The starting design is a 118-residue nanobody (VHH) that sits against a largely helical surface of its target, a VapC family toxin from a type II toxin-antitoxin system of a Nitrospirota bacterium.

Target sequence: MNVKKKILLDSYAILAFLNKEKKYQIVLNLLKEARLGKRLLIMNQINAGEVYYHVKKRNLTENFDKFWKTFLMLPIEFICNDFELVIEAAKLKSIHSISFADCFAAATAIKENVSIVTGDPDFKKLKKKVSVEWLGY

Starting nanobody: QVKLEESGGGLVQAGGSLRLSCAASGSISDLFAIGWFRQAPGKEREFVADIFIAADFTYYADSVKGRFTIYRDNYKNTVYLQMNSLKPEDTAVYYCNAIDRATFEQYWGQGTQVTVSS

Predicted starting complex, target first:
Amino acid sequence: MNVKKKILLDSYAILAFLNKEKKYQIVLNLLKEARLGKRLLIMNQINAGEVYYHVKKRNLTENFDKFWKTFLMLPIEFICNDFELVIEAAKLKSIHSISFADCFAAATAIKENVSIVTGDPDFKKLKKKVSVEWLGY
Amino acid sequence: QVKLEESGGGLVQAGGSLRLSCAASGSISDLFAIGWFRQAPGKEREFVADIFIAADFTYYADSVKGRFTIYRDNYKNTVYLQMNSLKPEDTAVYYCNAIDRATFEQYWGQGTQVTVSS
Repeated sequence: MNVKKKILLDSYAILAFLNKEKKYQIVLNLLKEARLGKRLLIMNQINAGEVYYHVKKRNLTENFDKFWKTFLMLPIEFICNDFELVIEAAKLKSIHSISFADCFAAATAIKENVSIVTGDPDFKKLKKKVSVEWLGY
Repeated sequence: QVKLEESGGGLVQAGGSLRLSCAASGSISDLFAIGWFRQAPGKEREFVADIFIAADFTYYADSVKGRFTIYRDNYKNTVYLQMNSLKPEDTAVYYCNAIDRATFEQYWGQGTQVTVSS
């Protein structure tokens, strides 16, 4: 039986890969494993929205529509947010000093019982609630 | 499996120009991205420029924006890096790099030396 290891990417991980930032090859290897059918990559739709506005707001590309097409070609399943998931994210926000968007990533990872790949140090505050695979170390 | 062959490196005075070429053994339309990295002596390899093939857009490191231009010639199956206003800090071995669209395998050329004298 082929058991695929599922893992969650946040906006930090995607931006690091697209920008070829330090440790981008960790994300590249995950994308390779996903194409080979060895891994399932997921991302909360809120965090996909973060990629959208961070790139557009910073004018990081000459043609945003072409950038967005590149992002959508990645082998990632985007997780929608029902009301139950929104409330789980809100519970995390009520306890932790982190962004609401990060709370959606964390709530999704808890629900799916998976690790988060990120280099965002704010996830250290969630160390006991979610497993993190760090890009920065 | 894609083979990459760089050419066009050499010695140039500061303020001068060079054009690097990267010829791919397979069709570049089968790639996710193709571009350039560089490595100066004693430094880590750093990103220079990419073309994301299917989306047909380019991306540059901040240190080269406005001076370097990456482009492709579909007829020749080749990617070029036009380097203008060269500075001594651009001195490095320049490597062509490609990522396969279907597998995300990464391929590297052997590199071409660029030396910018002051």

Binder Phe32 in CDR1, Phe52 and Phe57 in CDR2, and Ile99 and Phe104 in CDR3 cover hydrophobic target residues, while framework Phe37 and Phe47 rest on target Lys20. Numbering is sequential along each chain. Edited residues always belong to the binder, and their contact partners to the target. All structures and binding effects described here are computed rather than measured.

The first edit, D50V, removes a CDR2 salt bridge to target Lys20. It is predicted to be strongly deleterious, and the starting design remains the current lead. No reliable binding mode emerges, perhaps because valine offers the lysine no polar partner.

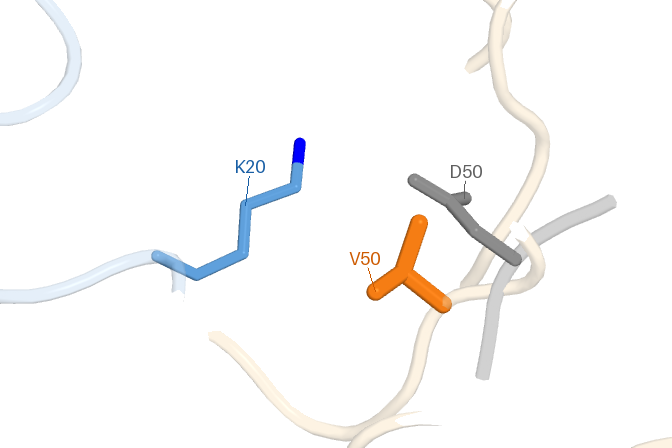
D50V beside target Lys20, with the old side chain gray, the new one orange and target residues blue. These views use one predicted model apiece and draw its polar contacts as dashes; the text counts only contacts that most of the models share.

I99V and Q106N shorten two CDR3 residues that lie against target Leu28, with Gln106 also hydrogen-bonding to Tyr24. The variant is predicted to bind far worse. It cannot be placed with confidence, and lost reach at either position could be responsible.

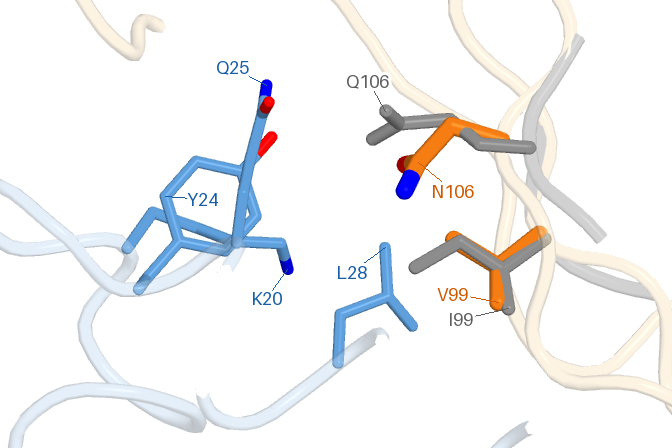
Q106N and I99V, laid onto the earlier pose, near target Lys20, Tyr24, Gln25 and Leu28.

D50N, R101L and E105D change, respectively, the salt bridge to target Lys20, a glancing contact with Arg35 and a salt bridge to Lys32. Together they are predicted to be beneficial, and this variant becomes the current lead. Asn50 and Leu101 only graze their partners, while Asp105 keeps its bridge. Removing positive charge near target Arg35 may help, and the Lys20 bridge appears dispensable here.

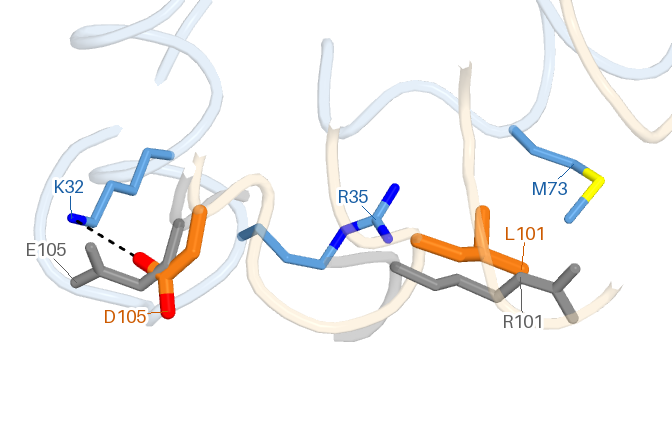
E105D and R101L with target Lys32, Arg35 and Met73.

F104L replaces a CDR3 ring lying across target Leu28, Leu31, Lys32, Arg35 and Leu74. It is predicted to improve binding and is carried forward. Leucine contacts Leu31, Arg35, Leu74 and Pro75, and the backbone of binder Ala102 gains a hydrogen bond to Arg35. The smaller hydrophobe may let the loop settle more closely.

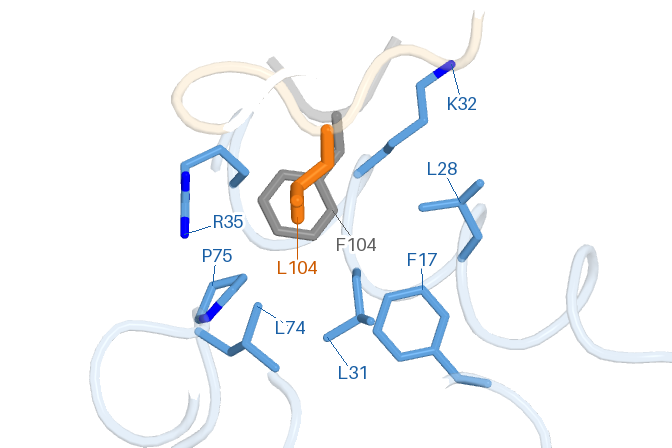
F104L among target Leu28, Leu31, Arg35, Leu74 and Pro75.

F32L makes the same exchange in CDR1, where the ring touches target Phe17 and Thr70. This edit is predicted to impair binding and is dropped. Leucine retains only Phe17, and binder Leu104 loses Leu74, suggesting that the ring fills this space better.

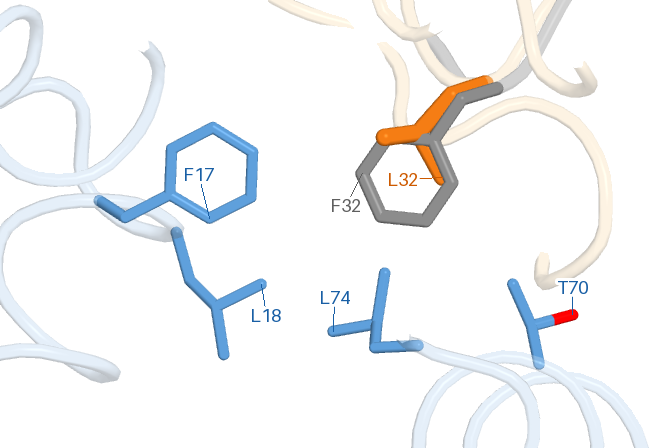
F32L with target Phe17, Leu18, Thr70 and Leu74.

A54E, A55S and Q106E come together. Ala54 grazes target Lys66 and Thr70, Ala55 touches Asn63, Lys66 and Phe67, and Gln106 meets Tyr24 and Leu28. The combination is predicted to be advantageous and becomes the current lead. Glu54 stays peripheral, Ser55 preserves a backbone hydrogen bond to Asn63, and Glu106 hydrogen-bonds to both Tyr24 and Gln25. Its carboxylate, with two acceptor oxygens, plausibly contributes, although no edit is isolated.

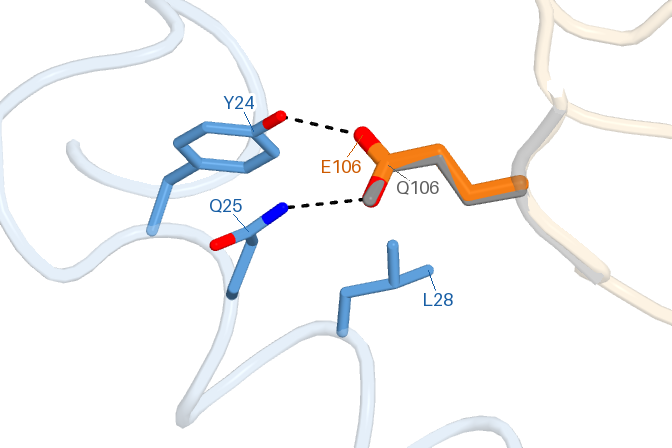
Q106E with target Tyr24, Gln25 and Leu28.

L101R, A102E and E106N alter two residues whose backbones bond to target Arg35, plus the partner of Tyr24 and Gln25. By the model, this variant is far less likely to bind, and it is discarded. Without a dependable pose the cause is uncertain, though asparagine may be too short at 106.

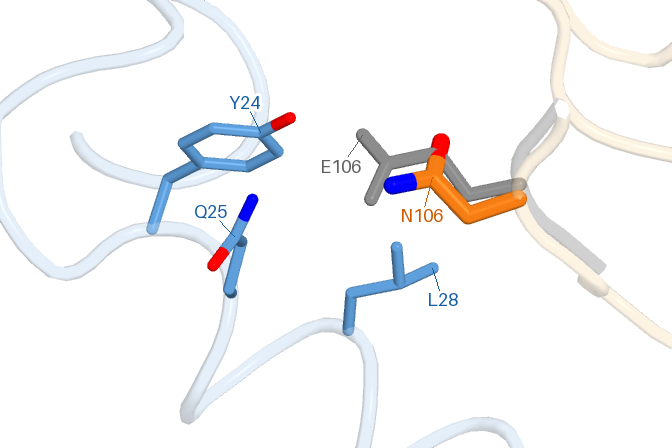
E106N with target Tyr24, Gln25 and Leu28.

In the variant carrying N50E, S55H and L104V, the outgoing Asn50 grazes target Lys20, Ser55 meets Asn63 and Phe67, and Leu104 covers Leu31, Leu74 and Pro75. The set is predicted to be severely damaging. Glu50 forms a salt bridge to Lys20, but the pose shifts, with His55 bonding to Thr70 and Val104 moving onto Leu28, Lys32 and Arg35. Lost aromatic packing on target Phe17, Leu18 and Val55 may outweigh these gains.

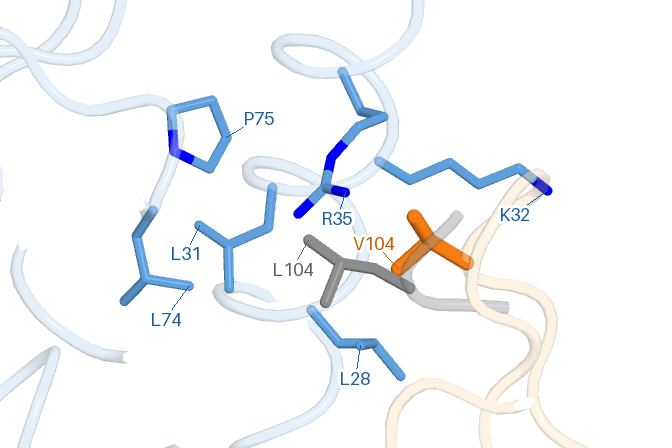
L104V among target Leu28, Leu31, Lys32, Arg35, Leu74 and Pro75.

Y59K replaces a CDR2 tyrosine that rests on target Asn19 and Arg58 and hydrogen-bonds to the latter. Predicted binding is much worse. Lysine keeps only Asn19, and binder Ser55 loses Asn63 and Phe67. Trading a ring for a positive charge near target Arg58 probably unsettles the loop.

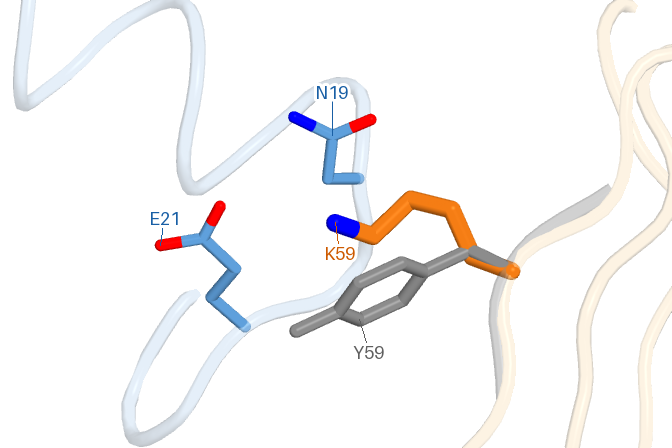
Y59K near target Asn19 and Glu21, with the old binder laid onto the new pose.

L101M changes a residue engaged through its backbone hydrogen bond to target Arg35. The edit is predicted to be neutral and is not retained. Methionine keeps that bond and reaches Thr70 and Met73, a gain possibly offset by binder Asn97 losing its hydrogen bond to Lys20.

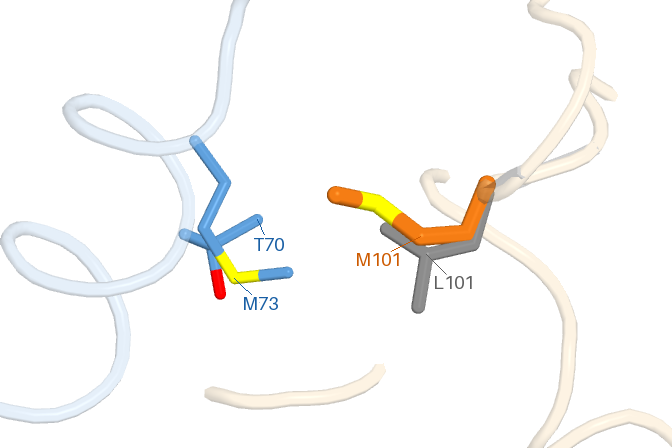
L101M with target Thr70 and Met73.

A33T and L101F alter a CDR1 alanine with no stable contact and the same leucine beside target Arg35. The pair is predicted to improve binding and joins the current lead. Thr33 hydrogen-bonds to Lys20 as binder Asn97 lets go, and Phe101 adds packing on Thr70 and Met73. The hydroxyl, the rigid ring or both could account for the gain.

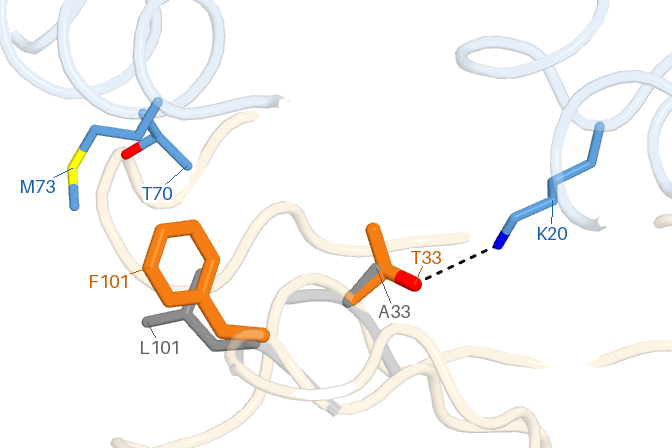
L101F and A33T with target Lys20, Thr70 and Met73.

N50W, I99Y and A102E enlarge residues that respectively graze target Leu18 and Lys20, touch Leu28, and bond through the backbone to Arg35. The variant is predicted to bind worse. Trp50 reaches Phe67 and the Leu18 backbone, Tyr99 adds Phe17, and Glu102 keeps its bond. However, binder Phe32 and Thr33 lose their partners, as though the added bulk displaces CDR1.

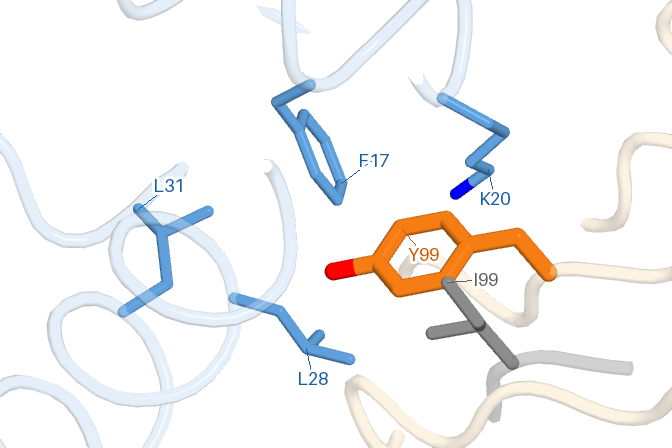
I99Y with target Phe17, Lys20, Leu28 and Leu31.

F101I and L104M exchange the ring on target Thr70 and Met73 and the leucine on Leu31, Lys32, Arg35 and Pro75. They are predicted to be tolerated without benefit, so the current lead stands. Ile101 gives up the ring's packing while Met104 spreads to Phe17, Leu28 and Leu74, and the effects may cancel.

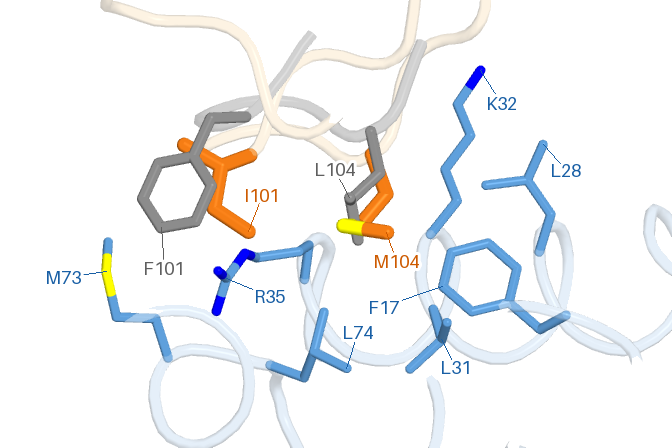
L104M and F101I with target Phe17, Leu28, Arg35, Met73 and Leu74.

F52P and F57L remove two CDR2 rings, the first on target Leu18 and Phe67, the second among Val55, Asn59, Thr61, Asn63, Phe64 and Phe67. This is predicted to be highly deleterious. The binder shifts, leaving Pro52 without a lasting contact and Leu57 on Arg58. Lost aromatic surface is a likely cause, and proline may also distort the loop.

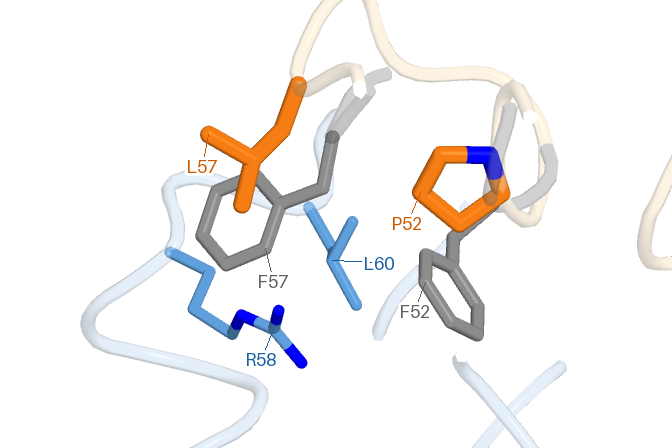
F57L and F52P near target Arg58 and Leu60, with the old binder laid onto the new pose.

F32T and S55T replace the ring on target Phe17 and Thr70 and the serine against Asn63, Lys66 and Phe67. The pair is predicted to impair binding greatly. Thr32 finds no stable partner, and Thr55 loses the backbone bond to Asn63. As with F32L, position 32 seems to need its ring, though branching at 55 may also hurt.

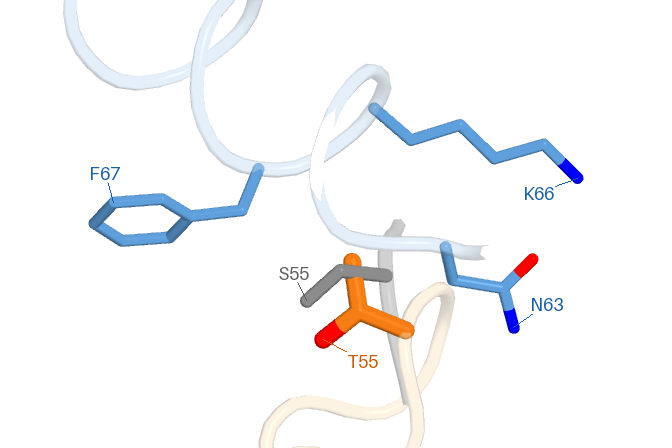
S55T with target Asn63, Lys66 and Phe67.

I99A and L104V trim the isoleucine on target Leu28 and the leucine on Leu31, Lys32, Arg35 and Pro75. Binding becomes much less likely, by the model. In a shifted pose, Ala99 merely brushes Lys20, Val104 holds only Leu31, and binder Phe32 and Thr33 disengage. The shorter side chains probably leave CDR3 poorly anchored.

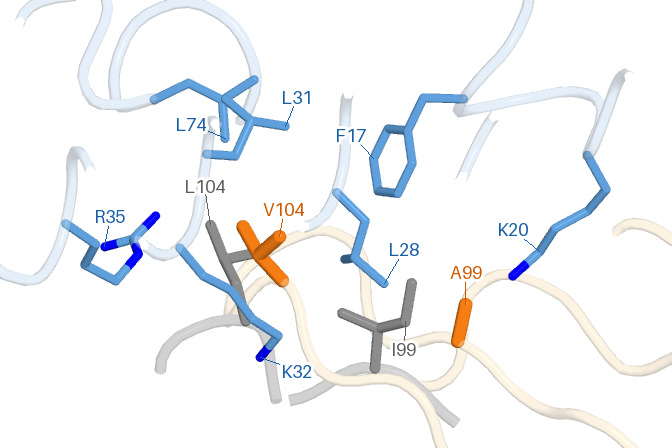
L104V and I99A with target Lys20, Leu28, Leu31, Lys32 and Arg35.

E54L, Y59F and E106D affect a light contact with target Lys66 and Thr70, packing on Asn19, and the hydrogen bonds to Tyr24 and Gln25. The combination is predicted to be damaging. Leu54 bonds to Lys66 through its backbone and Phe59 adds Leu18 and Val55, but Asp106 retains only Leu28. Its shorter reach may explain the decline, along with binder Thr33 losing Lys20.

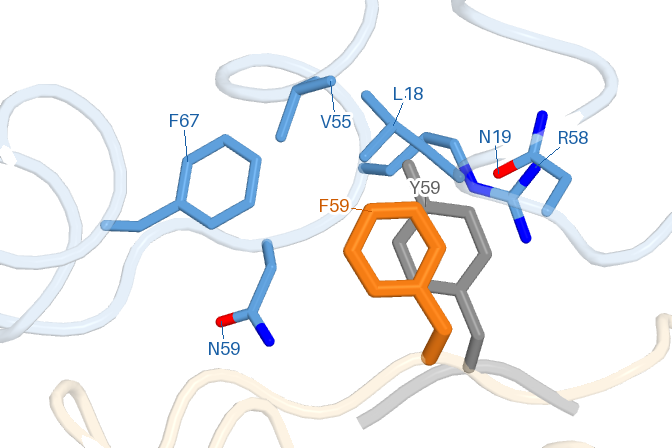
Y59F with target Leu18, Asn19, Val55 and Arg58.

F57M, I99K and L104F change the broadly engaged CDR2 ring, the isoleucine on target Leu28, and the leucine on Leu31 and its neighbours. This variant is predicted to bind far worse. Phe104 packs widely, but Met57 keeps only Val55 and Phe67, and Lys99 lies close to target Lys20. Charge repulsion and thinner CDR2 packing are both plausible causes.

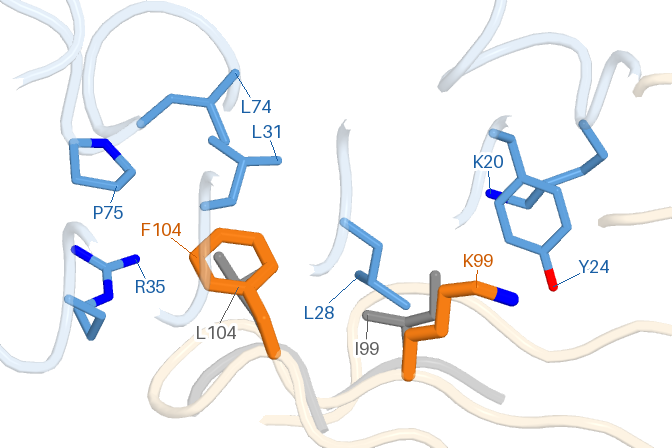
L104F and I99K with target Lys20, Tyr24, Leu28, Leu31 and Leu74.

The best design overall carries A33T, D50N, A54E, A55S, R101F, F104L, E105D and Q106E. It has a confidently modelled interface and is predicted to bind far better than the starting nanobody.

Final sequence: QVKLEESGGGLVQAGGSLRLSCAASGSISDLFTIGWFRQAPGKEREFVANIFIESDFTYYADSVKGRFTIYRDNYKNTVYLQMNSLKPEDTAVYYCNAIDFATLDEYWGQGTQVTVSS

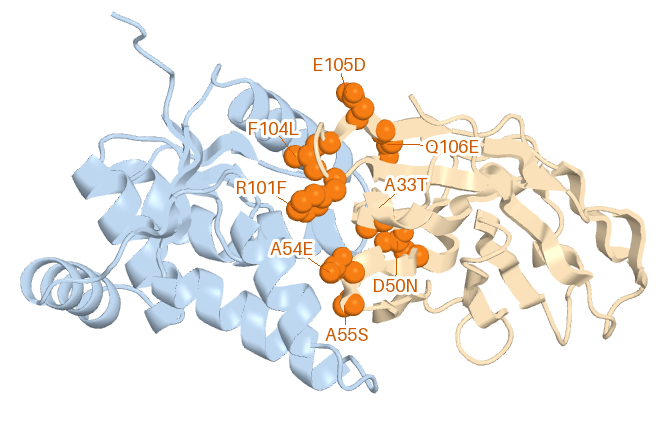
The final complex, with the target pale blue, the binder pale orange and side chains that differ from the start as orange spheres.

The predictions favor a binder with an aromatic core: Phe32 on target Phe17 and Thr70, Phe52 on Leu18 and Phe67, and Phe57 in the patch running from Val55 to Phe67. In CDR3 they favor medium-sized hydrophobes, with isoleucine at 99 against target Leu28 and leucine, or perhaps methionine, at 104 against Leu31. A hydrophobic residue also suits position 101, whose backbone joins that of 102 in bonding to target Arg35.

Around this core, the favored design has Thr33 for target Lys20, Glu44 for Lys22, an acid at 105 for Lys32, and a glutamate at 106 long enough to reach Tyr24 and Gln25. It keeps position 50 small and polar, 55 small and 59 aromatic. The predictions disfavor removing the core rings, valine or bulky residues at 50, lysine at 59 or 99, and shorter side chains than Ile99, Leu104 and Glu106, although many of these preferences are inferred from edits made in combination.